Scientist: The target is the toxin ParE1/3/4 from Nitrosomonadales: MAKTAQLEFAEWARKDLLEIARYIARDNPQRARSFVNELRQQCTLLVEQPGLGVARPDLAEDLRQLPYERYLIFFSETDFGILVERVLHSARNLPQQFD

The starting binder is a nanobody: QVQLQESGGGLVQAGGSLRLTCALSERTVRSYSLGWFRQPPGKEREFVASLDRVFGDTHYTDSVKGRFTISRDNAENTLYLQMNSLKTEDTAVYYCAASSKLSSSLEERYDYWGQGTQVTVSS

In silico complex, binder last:
């Protein structure tokens, strides 16, 4: 039987998900849990179809992103599947070009 | 291709402070995710802190949170590690590292390394 593609979360992505849950839970604890589950489900889809993500070599080598609601899932393909690198709010400012 | 050189290490008493400096070649400090690692005597090299190139986020290992601060100076092309409230457990060779990928606590994500600078904290 062929090896099954793997979904892994980098340490910072796991911390991102925790912080997202904490942020939402301040006003809506039930939604915090359901939303994090939705984000994880999106990551599961990327294991099967990594092409759903858009390449962002302008940001970092081998980086891809997938939007989900107001968040961006940043991931890279690995030899065995998908590594989720970060999960960040889409309004998050990127460093200025002039910096 | 990028070269890194640490400086600022030395001998300091517990409770003291040191500021480590990592000079990068060319004007490249903003182009890399940057990290500090350390190797305590007789132990494996371990993650200390990182600064992400894209998002500017900082991350710290738990034992240094609130005491160490990673920062960069784009004009001087330099990475810093401010170390306050030093403990004898902080004694190690400290390395700076750079990656073209997003930052990580895993040393294998970093392709470029300095030579290391010794920090010794005496009681």
């Amino acid at each position: 039987m062929a090896k099954t593609a793997q979904l892994e979360f980098a340490e910072w992505a796991r911390k991102d998900l925790l912080e997202i849950a904490r942020y939402i839970a301040r006003d809506n604890p039930q939604r915090a849990r359901s939303f994090v589950n939705e984000l994880r489900q999106q990551c599961t889809l990327l294991v099967e179809q990594p092409g759903l993500g858009v390449a962002r070599p302008d940001l970092a080598e081998d980086l891809r992103q997938l939007p989900y609601e107001r968040y961006l899932i940043f991931f890279s393909e690995t030899d065995f599947g998908i590594l989720v690198e970060r999960v960040l709010h889409s309004a998050r400012n990127l460093p200025q070009q002039f910096d | 291709q990028v070269q890194l050189q640490e400086s600022g290490g030395g001998l300091v008493q517990a409770g003291g402070s040191l500021r480590l400096t990592c000079a990068l070649s060319e004007r490249t400090v903003r182009s890399y995710s940057l990290g500090w690692f350390r190797q305590p005597p007789g132990k494996e090299r371990e993650f200390v802190a990182s600064l992400d190139r894209v998002f500017g986020d900082t991350h710290y290992t738990d034992s240094v949170k609130g005491r160490f601060t990673i920062s960069r100076d784009n004009a001087e092309n330099t990475l810093y590690l401010q170390m306050n409230s030093l403990k004898t457990e902080d004694t190690a060779v400290y390395y700076c590292a750079a990656s073209s990928k997003l930052s990580s606590s895993l040393e294998e994500r970093y392709d470029y390394w300095g030579q290391g600078t010794q920090v010794t904290v005496s009681s």

Where do they meet?

Colleague: The binder's CDR2 covers the target's hydrophobic Leu59, Leu88 and Leu94 and reaches its Arg86 and Arg92. CDR3 meets the target's Glu11, Glu61 and Glu85, and joins the framework around its helical Trp12. Numbering is sequential along each chain, not an antibody scheme. All structures and binding outcomes here are computed, not measured.

Scientist: Each variant builds on the best design so far, the incumbent. What is your verdict on S103I in CDR3?

Colleague: Unfavourable; predicted binding goes down. Ser103 has a backbone hydrogen bond with the target's Trp12, and with isoleucine no reliable complex emerges. A branched side chain may disturb the loop there.

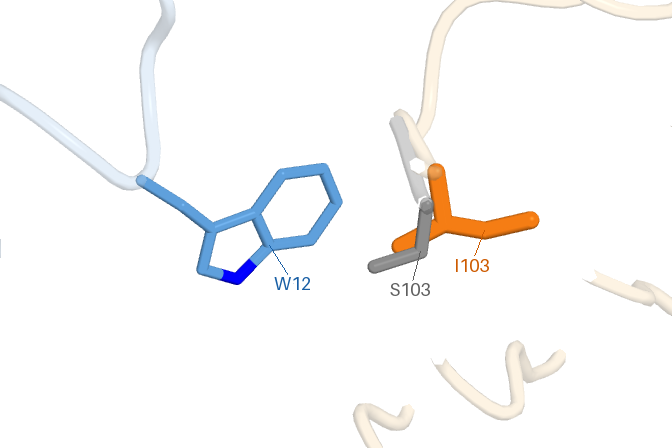
S103I beside the target's Trp12, with the old side chain gray, the new one orange and target residues blue. Each close-up shows one of several predicted models, with close polar atoms joined by dashes; some don't hold up in repeat predictions, and the text doesn't count them.

Scientist: Do V54I and D57G in CDR2 undermine the incumbent?

Colleague: Yes, predicted binding falls sharply. Val54 rests on the target's Leu59, and Asp57 forms salt bridges with its Arg86 and Arg92. Glycine cannot make those bridges and may loosen the loop, but the variant's placement is uncertain and neither swap is isolated.

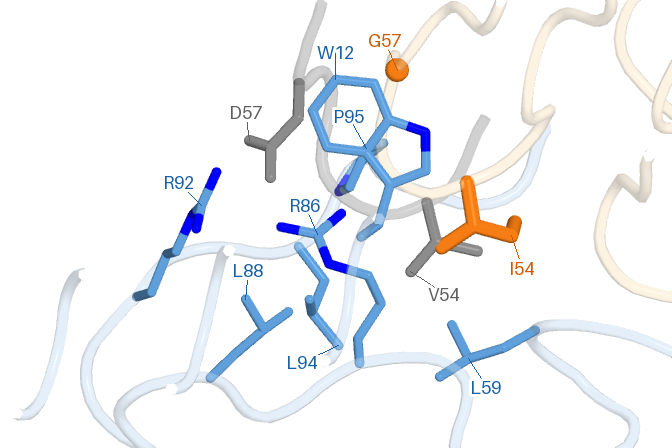
V54I and D57G with the target's Leu59, Arg86 and Arg92.

Scientist: Would V54K hurt the binder's grip?

Colleague: No, it is predicted to improve it, and this becomes the incumbent. Lysine keeps valine's contact with the target's Leu59, which the binder's Phe55 now touches too. Its positive charge may suit the target's nearby Asp58 and Asp99, though no salt bridge appears.

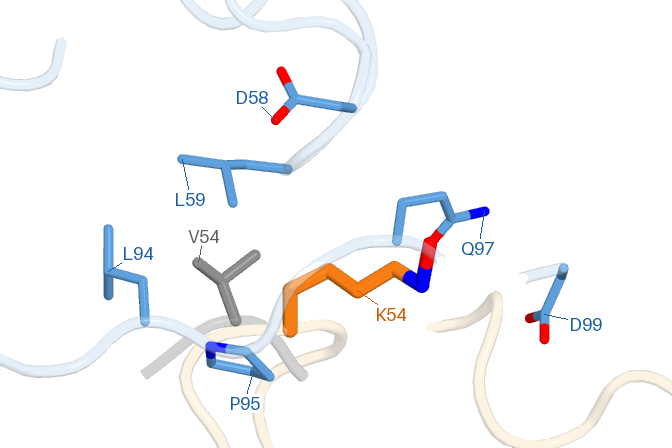
V54K with the target's Asp58, Leu59 and Asp99.

Scientist: Tighter or looser after S50R in CDR2?

Colleague: Much looser, by prediction. Ser50 only grazes the target's Trp12, and the arginine variant finds no convincing fit. There is probably too little room for such a long side chain.

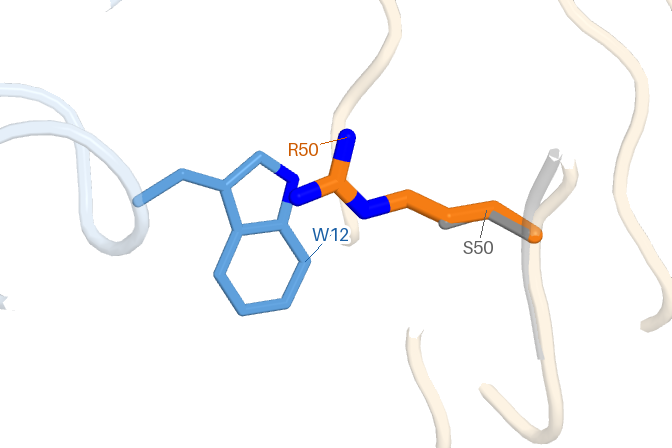
S50R laid onto the earlier design's pose, beside the target's Trp12.

Scientist: Rate D52E in CDR2 with S104I in CDR3.

Colleague: Very harmful to expected binding. Asp52 forms a salt bridge with the target's Arg86, while Ser104 brushes its Trp12. Glutamate keeps the charge but adds length, and isoleucine adds bulk. Either could crowd the interface, but there is no dependable structure to check.

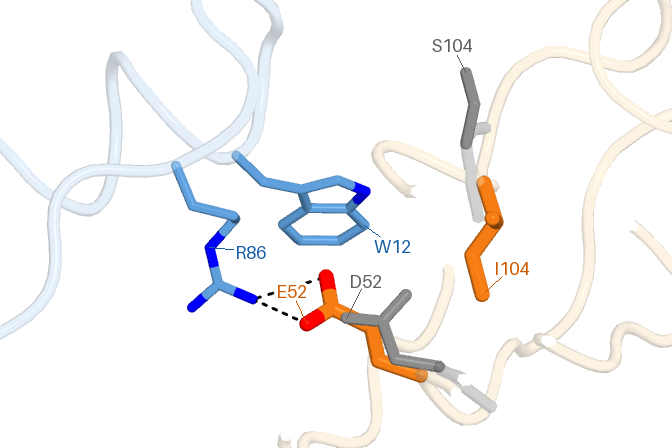
D52E and S104I with the target's Trp12 and Arg86.

Scientist: Your verdict on H59W in CDR2?

Colleague: Neutral; predicted binding is about flat, so His59 stays. Tryptophan keeps histidine's packing against the target's Trp12 and also reaches its Arg86. Elsewhere, the binder's Lys54 gains contact with the target's Pro95. The larger ring seems to fit, but the added contacts bring no clear benefit.

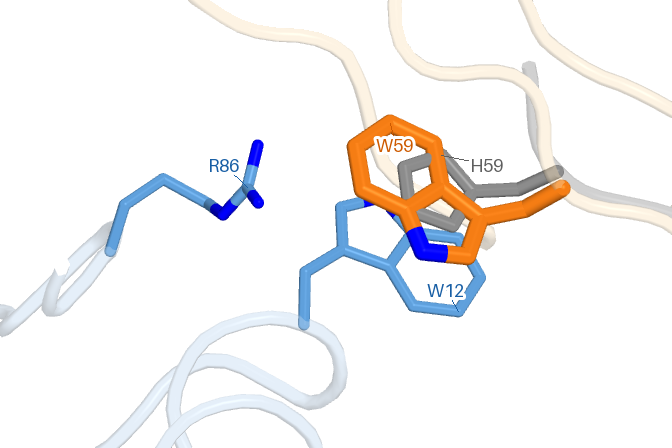
H59W with the target's Trp12 and Arg86.

Scientist: Do K101R and S105F in CDR3 undermine what the incumbent does well?

Colleague: Yes, severely, in the prediction. Lys101 lies against the target's Glu61 and pairs with its Asp62, whereas arginine only skims the surface. Phe105 touches the target's Glu11 but loses serine's hydrogen bond to it and the contact with its Trp12. Either swap could be responsible.

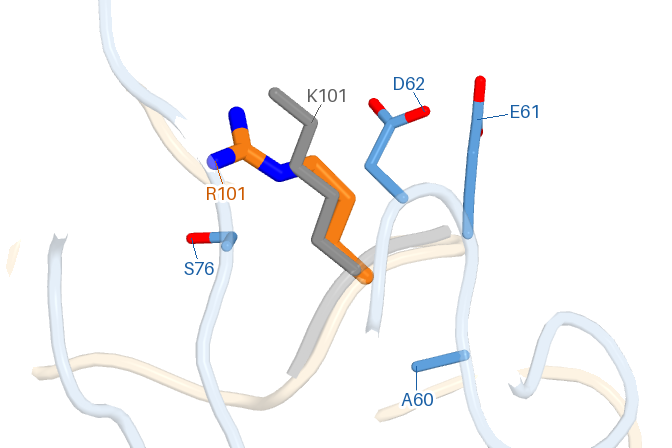
K101R with the target's Ala60, Glu61, Asp62 and Ser76.

Scientist: Would S100Y with S104L, both in CDR3, hurt the grip?

Colleague: Yes, it is expected to weaken greatly. Ser100 holds the target's Glu61 through backbone and side-chain hydrogen bonds, and Ser104 sits at the edge of its Trp12. Larger residues may distort the loop, though the variant cannot be placed reliably.

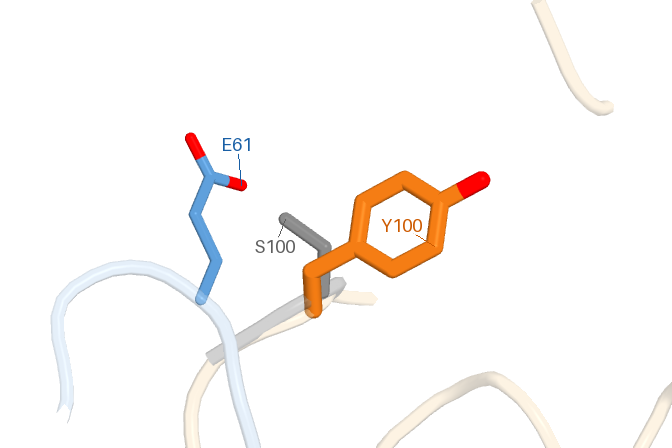
S100Y laid onto the earlier design's pose, beside the target's Glu61.

Scientist: Tighter or looser after K54N with R109Y?

Colleague: Far looser, as modelled. Lys54 leans on the target's Leu59, and Arg109 in CDR3 forms a salt bridge with Glu85 on a target strand. No trustworthy arrangement emerges afterwards. Both swaps remove positive charge near acidic target residues, a plausible cost.

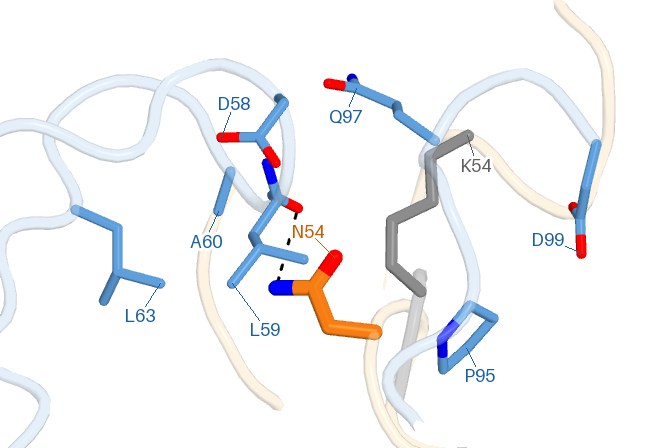
K54N with the target's Asp58, Leu59 and Asp99.

Scientist: Rate S50G with R109N.

Colleague: Very harmful, the prediction says. Asparagine cannot replace Arg109's salt bridge to the target's Glu85, and glycine removes the small side chain beside its Trp12. With the binding mode unresolved, the two effects cannot be separated.

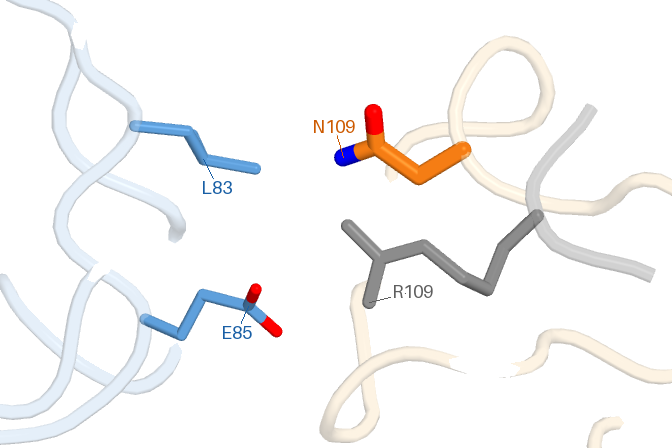
R109N with the target's Leu83 and Glu85.

Scientist: What verdict would you give S105P?

Colleague: Unfavourable; computed binding drops. Proline still sits against the target's Trp12 but loses serine's hydrogen bond to its Glu11. Phenylalanine here also loses that bond, which suggests it matters, although proline's rigidity could contribute.

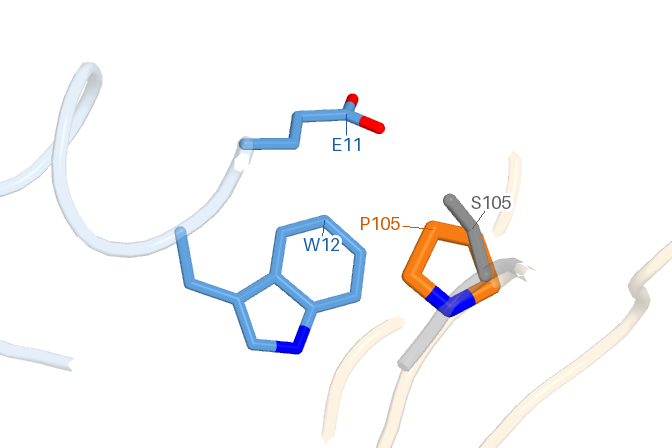
S105P with the target's Glu11 and Trp12.

Scientist: Do R53I in CDR2 and S100R in CDR3 undermine the incumbent?

Colleague: No, they build on its predicted binding, and both carry forward. Arg53 touches the target's Leu59 and Ala60, while Ile53 has no lasting contact. Arg100 gives up serine's side-chain hydrogen bond to the target's Glu61 but keeps the backbone bond and packing. Backbone hydrogen bonds also form between the binder's Phe55 and Ser103 and the target's Arg92 and Trp12, respectively. Positive charge beside a glutamate plausibly helps, but the credit belongs to the pair.

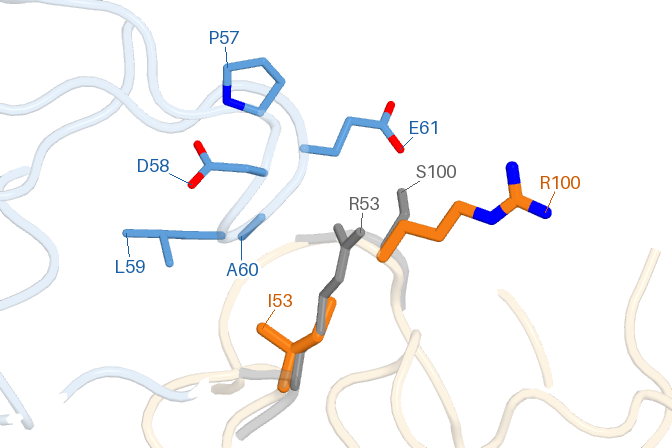
S100R and R53I with the target's Leu59, Ala60 and Glu61.

Scientist: Would D57M hurt the grip?

Colleague: No, predicted binding holds about steady, and Asp57 stays. Methionine trades the salt bridges to the target's Arg86 and Arg92 for packing against its Arg86 and Leu88. The binder's Asp52 loses its salt bridge too. Nonpolar contact apparently compensates.

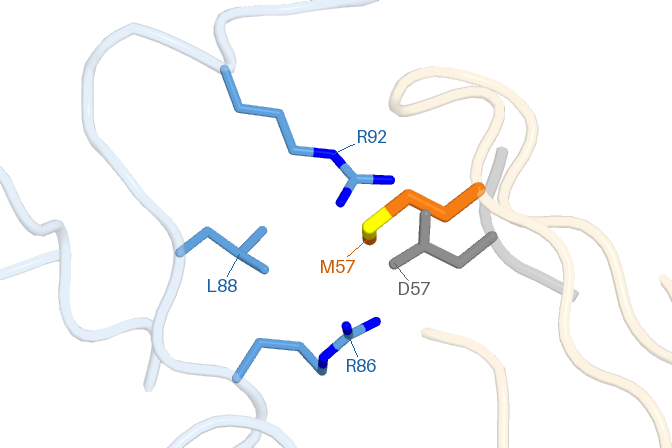
D57M with the target's Arg86, Leu88 and Arg92.

Scientist: Tighter or looser after K54D?

Colleague: Much looser, by prediction. Both side chains touch the target's Leu59, so the contacts don't explain it. Repulsion from the target's nearby aspartates is a reasonable inference.

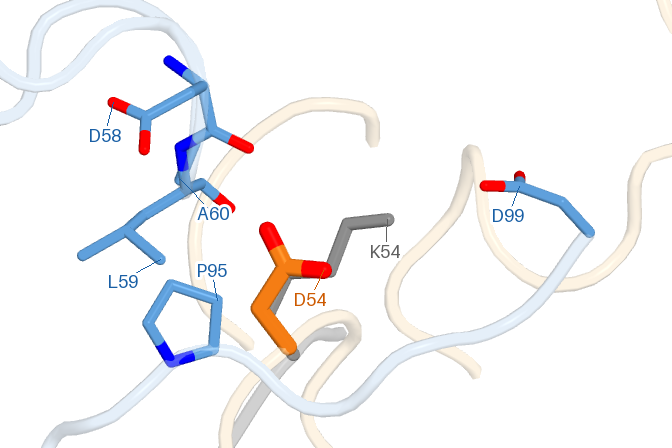
K54D with the target's Asp58, Leu59 and Asp99.

Scientist: Rate K54Y with R100D.

Colleague: Very harmful to modelled binding. Tyr54 still meets the target's Leu59. Asp100 keeps the backbone bond to the target's Glu61 but puts like charges together, and the binder's Phe55 loses its hydrogen bond. Charge may explain the drop, though each swap's share is unknown.

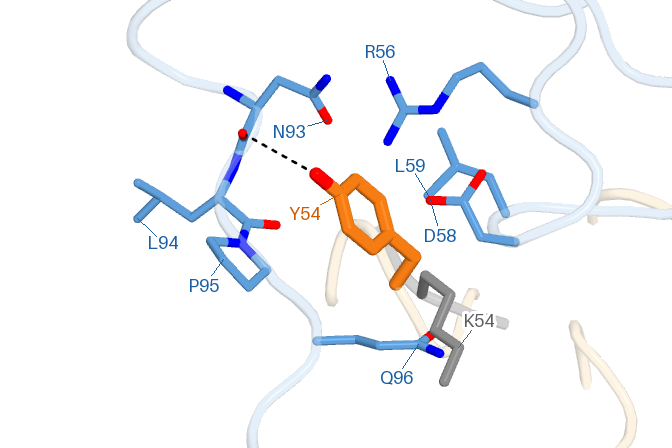
K54Y with the target's Asp58, Leu59 and Pro95.

Scientist: Your verdict on V29I in CDR1 with K54I?

Colleague: Unfavourable; expected binding declines. Binder position 29 has no stable target contact either way, and Ile54 retains the target's Leu59. The binder's Arg30 and Asn74 gain polar contacts with the target's Asp99, but the backbone hydrogen bonds from binder Phe55 and Ser103 vanish. Losing lysine's charge may contribute.

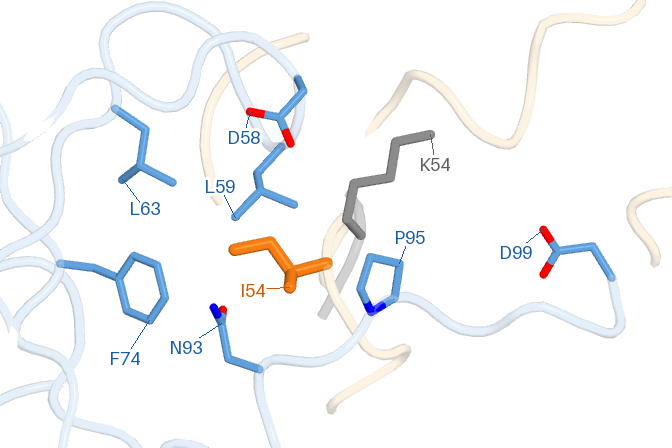
K54I with the target's Asp58, Leu59 and Asp99.

Scientist: Does K54V undermine the incumbent?

Colleague: Yes, predicted binding weakens. Valine still touches the target's Leu59, but the binder's Phe55 loses that residue and its hydrogen bond to the target's Arg92. The binder's Asp52 also loses its salt bridge. Lysine thus beats valine in two different backgrounds.

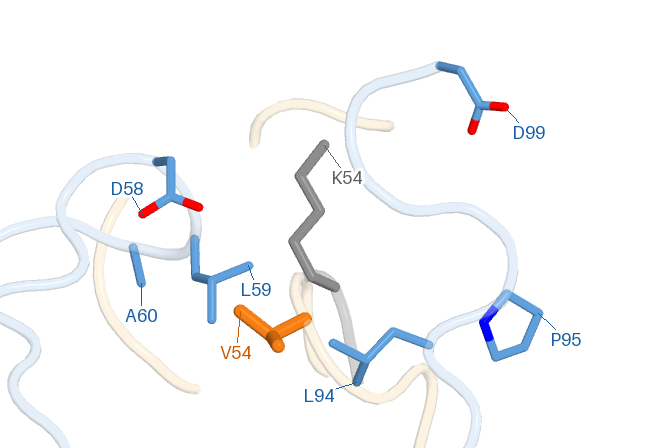
K54V with the target's Asp58, Leu59 and Pro95.

Scientist: Would K54L with R109S hurt the grip?

Colleague: Yes, it is predicted to weaken it. Leu54 reaches the target's Phe74 as well as its Leu59, but Ser109 gives up the bridge to its Glu85, and the binder's Phe55 again loses its hydrogen bond. Leucine's extra packing seems insufficient to offset the losses.

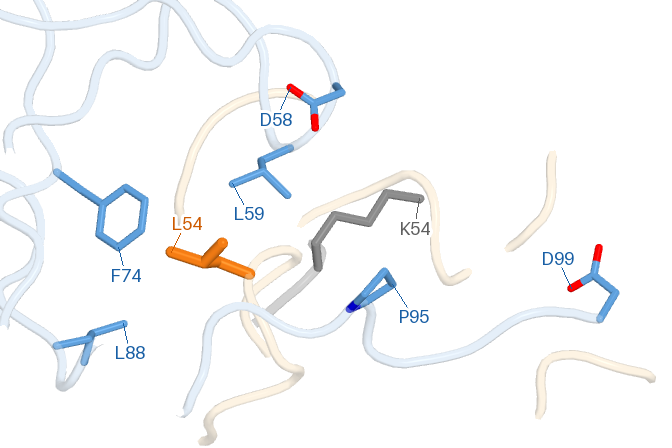
K54L with the target's Leu59 and Phe74.

Scientist: Tighter or looser after Y32V in CDR1 with F55I in CDR2?

Colleague: Tighter, as computed, making this the incumbent. Tyr32 has no persistent contact, whereas Val32 settles against the target's Leu59 and Ala60. Ile55 keeps the target's Leu88 and Leu94 but releases its Leu59, Phe74 and Arg92. The binder's Lys54 also leaves the target's Leu59, and binder Asp52 loses its salt bridge. Smaller hydrophobic residues may let the loops seat better, but neither swap is tested alone.

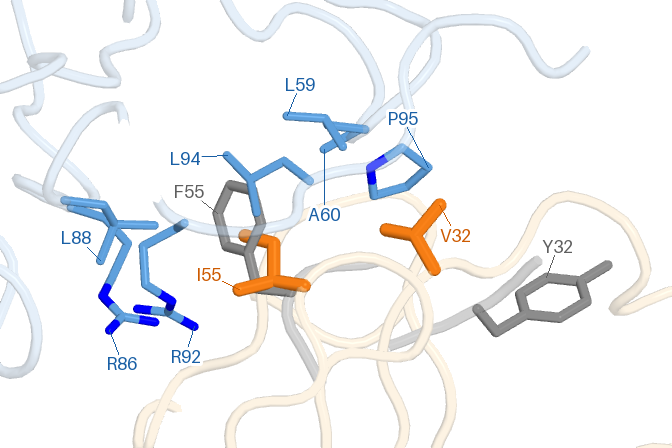
F55I and Y32V with the target's Leu59, Ala60, Leu88 and Leu94.

Scientist: Which design is best overall?

Colleague: The one carrying Y32V, R53I, V54K, F55I and S100R. Its predicted binding is far better than the start's, with moderate confidence in the interface. Its sequence is: QVQLQESGGGLVQAGGSLRLTCALSERTVRSVSLGWFRQPPGKEREFVASLDIKIGDTHYTDSVKGRFTISRDNAENTLYLQMNSLKTEDTAVYYCAASRKLSSSLEERYDYWGQGTQVTVSS

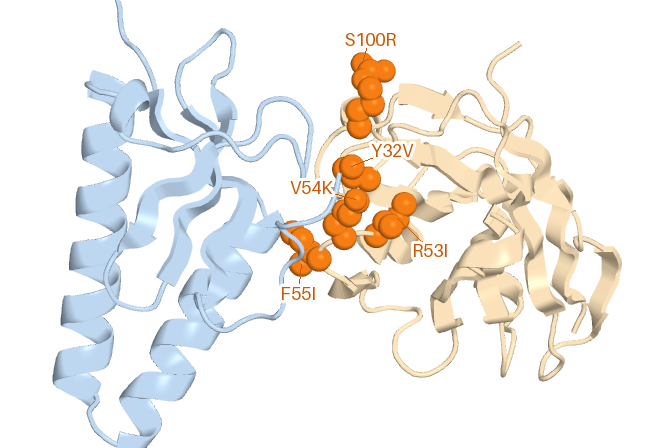
The final complex, with the target pale blue, the binder pale orange and side chains that differ from the start as orange spheres.

Scientist: So what does this target want from a binder?

Colleague: The predictions favour positive charge near its acidic residues. The binder's Arg100 and Arg109 end up in salt bridges with the target's Glu61 and Glu85. Lysine is the best residue tried at binder position 54, where it finally rests on the target's Pro95.

They also favour aliphatic side chains on the hydrophobic patches: binder Val32 on target Leu59 and Ala60, Ile55 on target Leu88 and Leu94, and the unvaried Leu102 on target Ala60 and Leu63. Around the target's Trp12, which the binder's Phe47 and His59 contact, they favour keeping the small, hydrogen-bonding binder residues Ser103 and Ser105. Binder position 57 tolerates methionine, and 59 tolerates tryptophan.

The predictions argue against an acid at binder position 54, arginine at 50, isoleucine at 103 and proline at 105. An acid at 100, bulk at 104 and replacing Arg109 also look costly, though that evidence comes only from paired swaps.